Interviewer: The target is D-galactarate dehydratase from Rhodobacterales: MSSEQLAAVTAVTRAPSPRPAARATPAQLDTTTAEQKAAAAKAPETSEVKLGTTVASLGNPTEGGFWIKTPLVKARGVGRIRNPENGKSAKVDLIPLDAPASGGSQVSLPALQLIGVSLTDLPVIEVFKS

The starting antibody Fv, numbered sequentially along each chain, is: VH: QVQLQESGPGLVKPSETLSLTCTVSGFSISDKFWHWVRQAPGKGLEWLGVIINGYIAFYNTPFTSRLTISVDTSKNQFSLKLSSVTAADTAVYYCARNKGRGADHWGQGTLVTVSS VL: EIVLTQSPDFQSVTPKEKVTITCRASQSVYNSLHWYQQKPDQSPKLLIKHVSILESGIPSRFSGSGSGTDFTLTINSLEAEDAATYYCQQLSMWTNTFGQGTKLEIK

Every structure and outcome here is predicted, not measured.

What does light L91S, in CDR-L3, do?

Designer: Predicted affinity rises. Leucine rests against target T120 and D121. Serine hydrogen-bonds to D121 and keeps the backbone bond to target S118, and a hydroxyl probably suits that carboxylate better. Heavy N53 and Y55 also gain hydrogen bonds. This variant becomes the incumbent, the base for further substitutions.

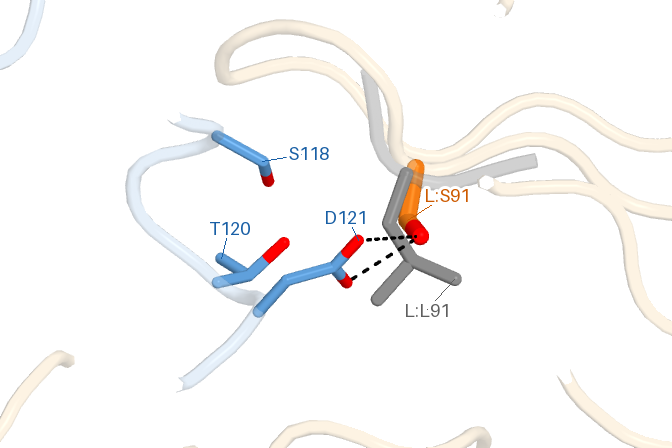
Light L91S beside target S118, T120 and D121, with the old side chain gray, the new orange and the target blue. Only one of the repeated predictions is pictured each time, with dashes for its possible hydrogen bonds; the discussion ignores those that don't recur across predictions.

Interviewer: What about heavy N98D with heavy G100R, in CDR-H3?

Designer: Predicted affinity falls sharply. Originally both residues graze target T120, and the glycine also skirts D121 and L122. The variant cannot be placed reliably on the target, so contacts offer no explanation.

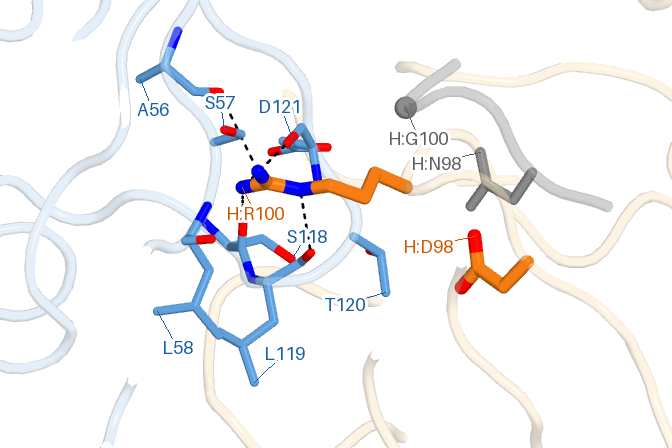
Heavy N98D and G100R with target A56 to L58 and S118 to D121.

Interviewer: And heavy N98D alone?

Designer: It is much less likely to bind, by the model. Either side chain only brushes target T120, but light S91 loses its bond to target D121. Added negative charge may be unwelcome near that aspartate.

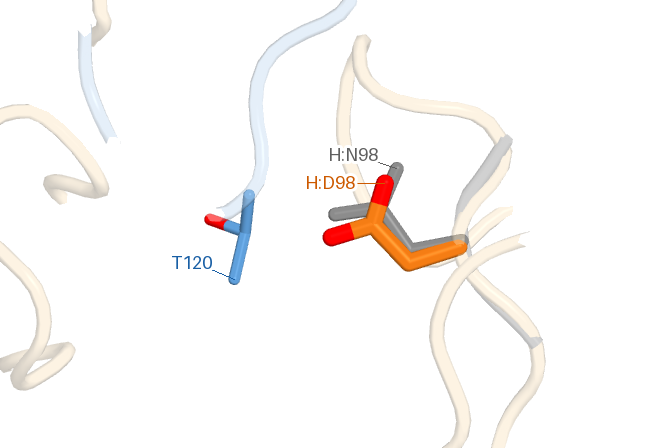
Heavy N98D beside target T120.

Interviewer: How does heavy N98H fare with light S92R?

Designer: Predicted affinity falls. Histidine, like asparagine, hardly reaches target T120. Arginine replaces a faint contact at target S118 with packing and a hydrogen bond at G116, while heavy K32 leaves target L122. Neither substitution can be blamed separately.

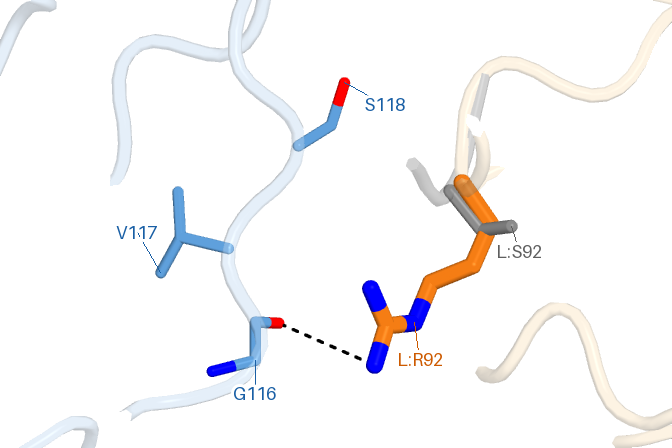
Light S92R beside target G116, V117 and S118.

Interviewer: What happens with heavy K32Y and heavy F58M?

Designer: There is a large fall in predicted affinity. Tyrosine gives up the lysine's contact with target L122. The phenylalanine, in CDR-H2, lies against target T25, P26, L29 and L119, whereas methionine keeps only P26. Either loss could matter.

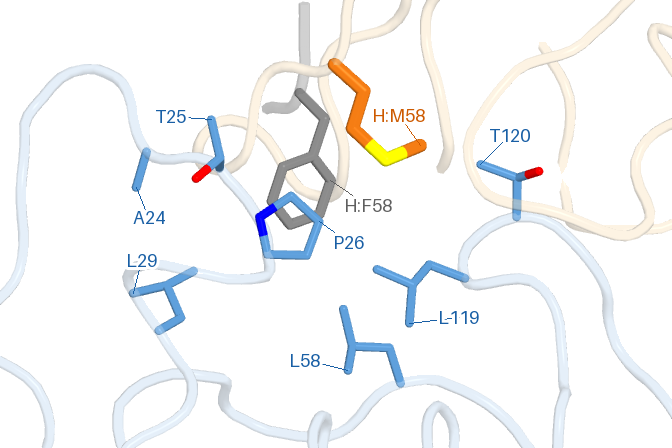
Heavy F58M among target T25, P26, L29 and L119.

Interviewer: And heavy N53W, also in CDR-H2?

Designer: By the model, binding becomes far less likely. Asparagine hydrogen-bonds to target S57 and the L58 backbone. Tryptophan keeps the latter bond and leans on target G59, N60 and Q106, but heavy Y55 loses two bonds to the target backbone. The bulky ring may disturb the loop's fit.

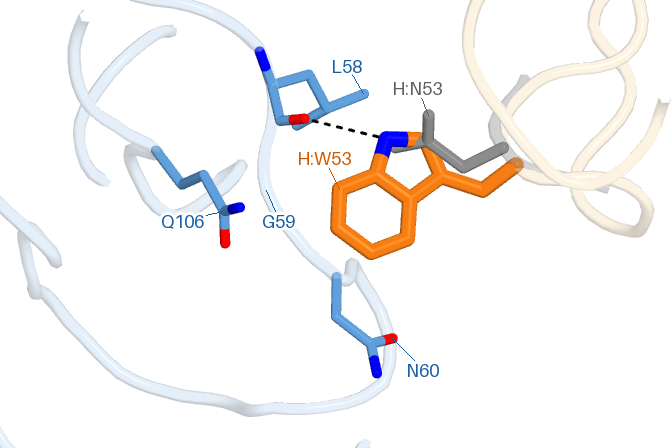
Heavy N53W near target L58, G59, N60 and Q106, with the old binder overlaid on the new pose.

Interviewer: Suppose heavy F58M comes with light N96Q?

Designer: Predicted affinity falls steeply. Glutamine turns a marginal contact with target T120 into a hydrogen bond, but methionine again holds only target P26. Both variants with F58M fare badly, which suggests the ring matters, though neither isolates it.

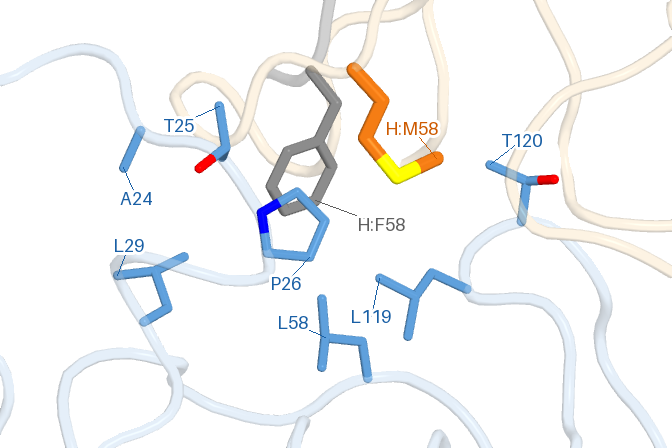
Heavy F58M with target T25, P26, L29 and L119.

Interviewer: What does heavy K99Y do in CDR-H3?

Designer: The model makes it less likely to bind. Both side chains merely skim target L122, and neighboring heavy N98 and G100 actually gain hydrogen bonds. The contacts do not clearly explain this result.

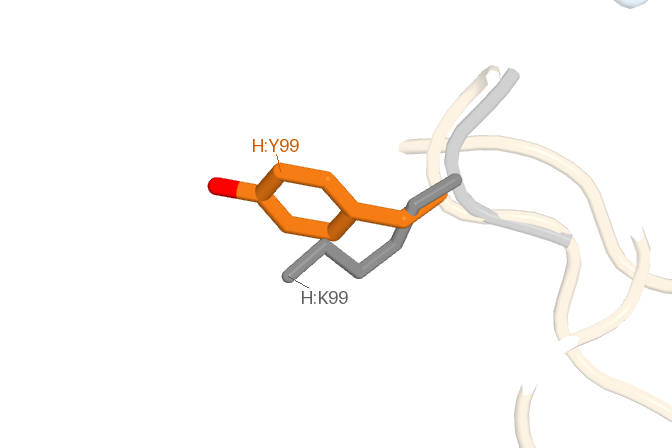
The side chains exchanged in heavy K99Y.

Interviewer: How about heavy K32E, in CDR-H1?

Designer: Predicted affinity falls a long way. Lysine lies against target L122, plausibly through its long hydrocarbon stem. Glutamate is shorter, oppositely charged and finds no lasting partner. Heavy Y59 also loses contact with target R23.

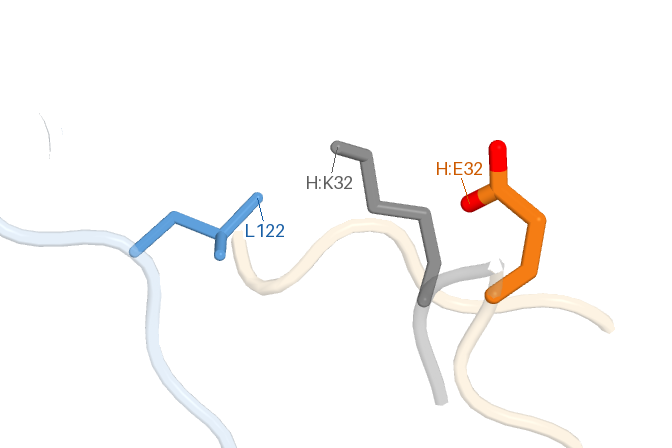
Heavy K32E beside target L122.

Interviewer: And heavy I52L, in CDR-H2?

Designer: Binding is less likely, by the model. Isoleucine touches target L58 and L119, while leucine retains only L119. The two are equal in size, so the position of the branch probably matters.

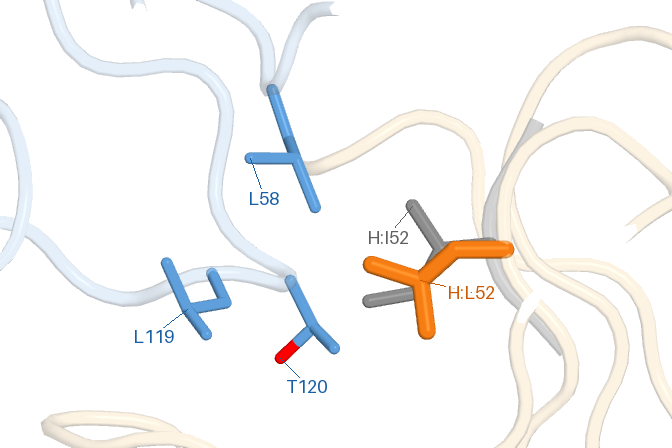
Heavy I52L with target L58, L119 and T120.

Interviewer: What comes of heavy K32A?

Designer: Predicted affinity falls, though less than with glutamate. Contact with target L122 disappears again. That suggests removing lysine has a cost, and introducing an acid adds to it.

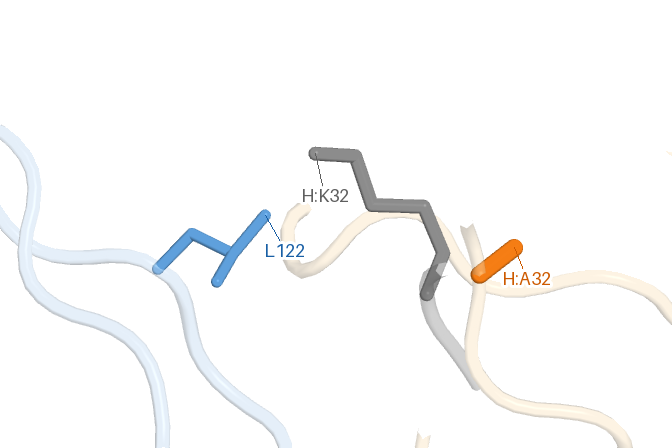
Heavy K32A beside target L122.

Interviewer: What about heavy A57Y, in CDR-H2?

Designer: Predicted affinity is essentially unchanged, and the incumbent stays. Either residue only grazes target A24. Heavy N53 loses its bond to target S57 here, as in many poorer variants, so that loss alone is a weak explanation for them.

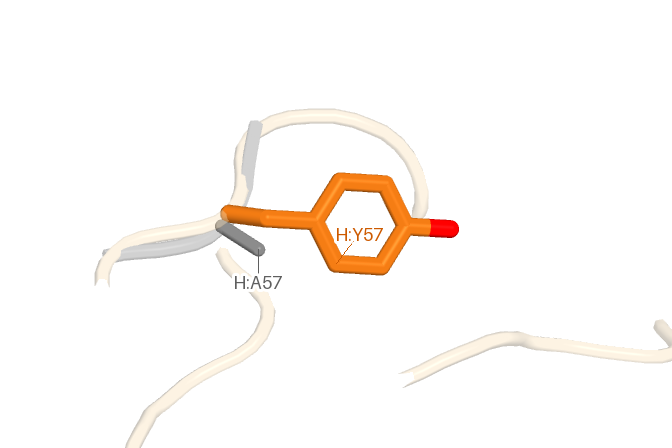
The side chains exchanged in heavy A57Y.

Interviewer: And heavy I52Y together with heavy Y55K?

Designer: That pair is far less likely to bind, by the model. The new tyrosine keeps target L58 but loses L119. Heavy Y55 covers target G59 to P61 and bonds to the backbone of L58 and G59, and lysine replaces none of this. The blame cannot be divided.

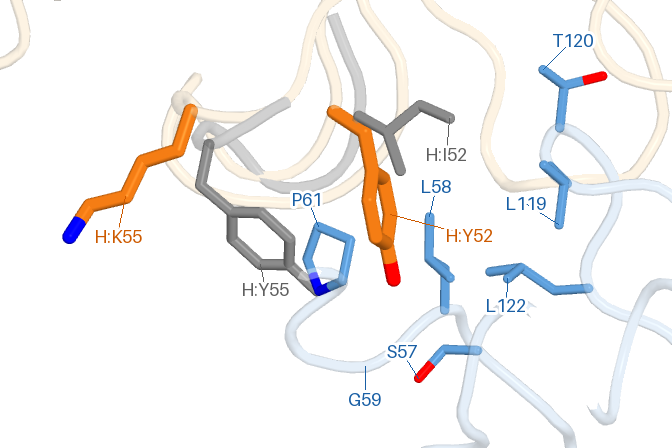
Heavy I52Y and Y55K with target L58, G59, P61 and L119.

Interviewer: How do heavy N53V and heavy G100N fare?

Designer: Predicted affinity falls greatly. Valine has no polar group to reproduce the bonds to target S57 and L58. The new asparagine only brushes target L122, and may restrict a loop that glycine leaves flexible. Either could contribute.

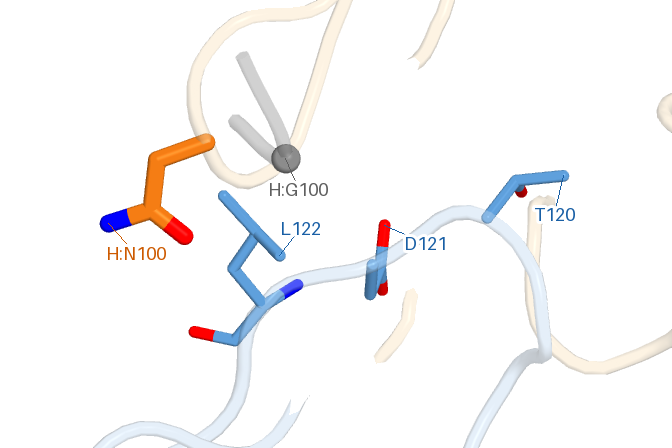
Heavy G100N beside target T120, D121 and L122.

Interviewer: And heavy N53L by itself?

Designer: Predicted affinity falls. Leucine scarcely meets target L58 and makes neither of asparagine's hydrogen bonds. As with tryptophan and valine, heavy Y55 loses its two bonds too, so a small polar residue here seems to support the surrounding network.

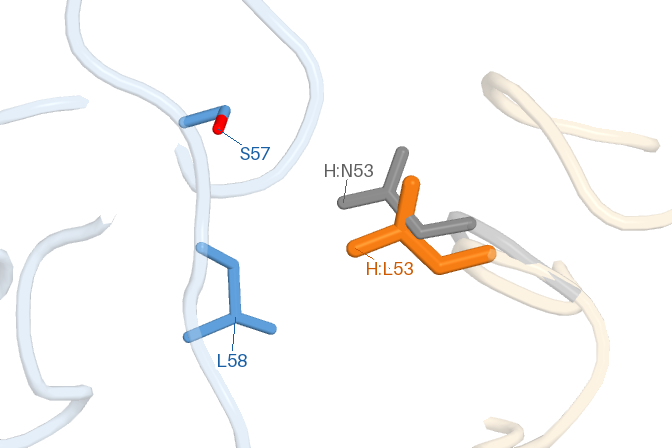
Heavy N53L beside target S57 and L58.

Interviewer: What happens with heavy F33N, in CDR-H1, and light N96R, in CDR-L3?

Designer: Predicted affinity rises, and this variant becomes the incumbent. Phenylalanine rests on target L119, T120 and L122. Its replacement keeps L122 and hydrogen-bonds to the T120 backbone. Light N96 hardly reaches target T120, whereas arginine bonds to its backbone and side chain and forms a salt bridge with D121. These polar pairings plausibly outweigh the contacts heavy Y55 loses, but the credit belongs to the pair.

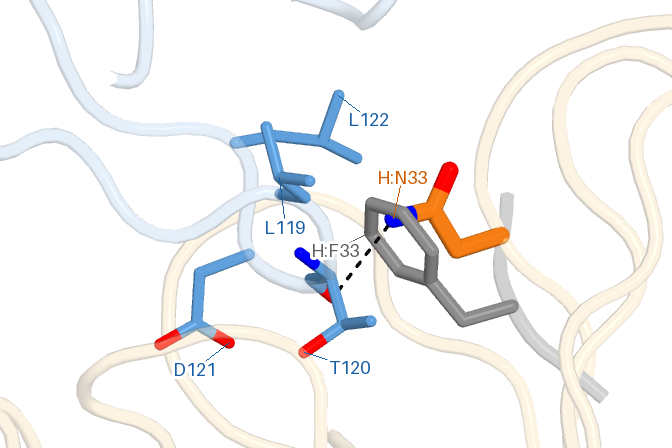
Heavy F33N beside target L119 to L122.

Interviewer: On that incumbent, what do heavy I52L and heavy Y55E do?

Designer: They make binding less likely, by the model. Leucine keeps target L58 and adds T120, but glutamate abandons the tyrosine's packing and hydrogen bond at target N60. Light H34 also loses its bond to target D121. The missing ring may matter, though I52L alone is unfavorable in the earlier incumbent.

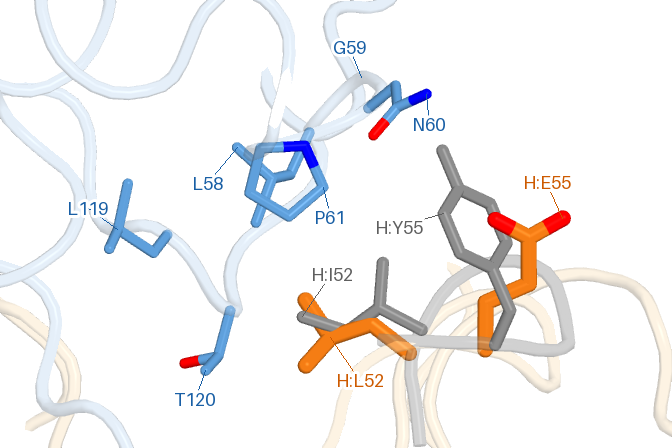
Heavy I52L and Y55E with target L58 to P61, L119 and T120.

Interviewer: Which design is best overall?

Designer: The one carrying light L91S, heavy F33N and light N96R. Its predicted affinity exceeds the starting design's, and its interface is modelled with confidence: VH: QVQLQESGPGLVKPSETLSLTCTVSGFSISDKNWHWVRQAPGKGLEWLGVIINGYIAFYNTPFTSRLTISVDTSKNQFSLKLSSVTAADTAVYYCARNKGRGADHWGQGTLVTVSS VL: EIVLTQSPDFQSVTPKEKVTITCRASQSVYNSLHWYQQKPDQSPKLLIKHVSILESGIPSRFSGSGSGTDFTLTINSLEAEDAATYYCQQSSMWTRTFGQGTKLEIK

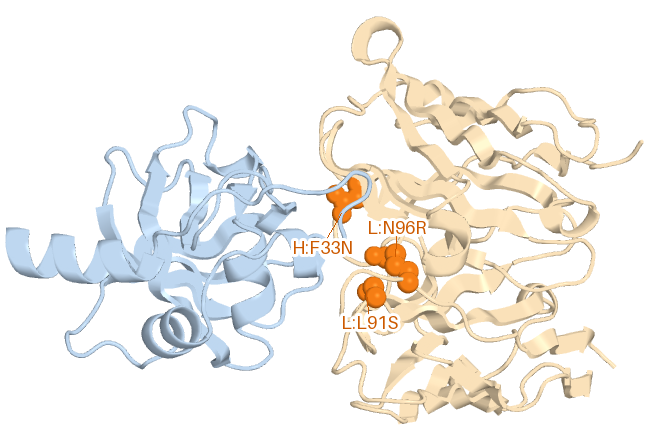
The final complex, with the target pale blue, the binder pale orange and the substituted side chains as orange spheres.

Interviewer: What does this target want from a binder?

Designer: The predictions favor polar partners for target T120 and D121: a small hydroxyl at light 91, and arginine at light 96 together with asparagine at heavy 33. Around them, they favor lysine at heavy 32 against target L122, isoleucine at heavy 52 against target L58, and asparagine at heavy 53 for target S57 and L58. Aromatic rings appear preferable at heavy 55, by target N60, and heavy 58, over target P26 and L29, though that evidence comes from paired substitutions.

They disfavor acids at heavy 32 and 98, hydrophobic replacements at heavy 53, and tyrosine for the lysine at heavy 99. Extra contacts alone do not assure higher predicted affinity, especially when neighboring residues lose theirs.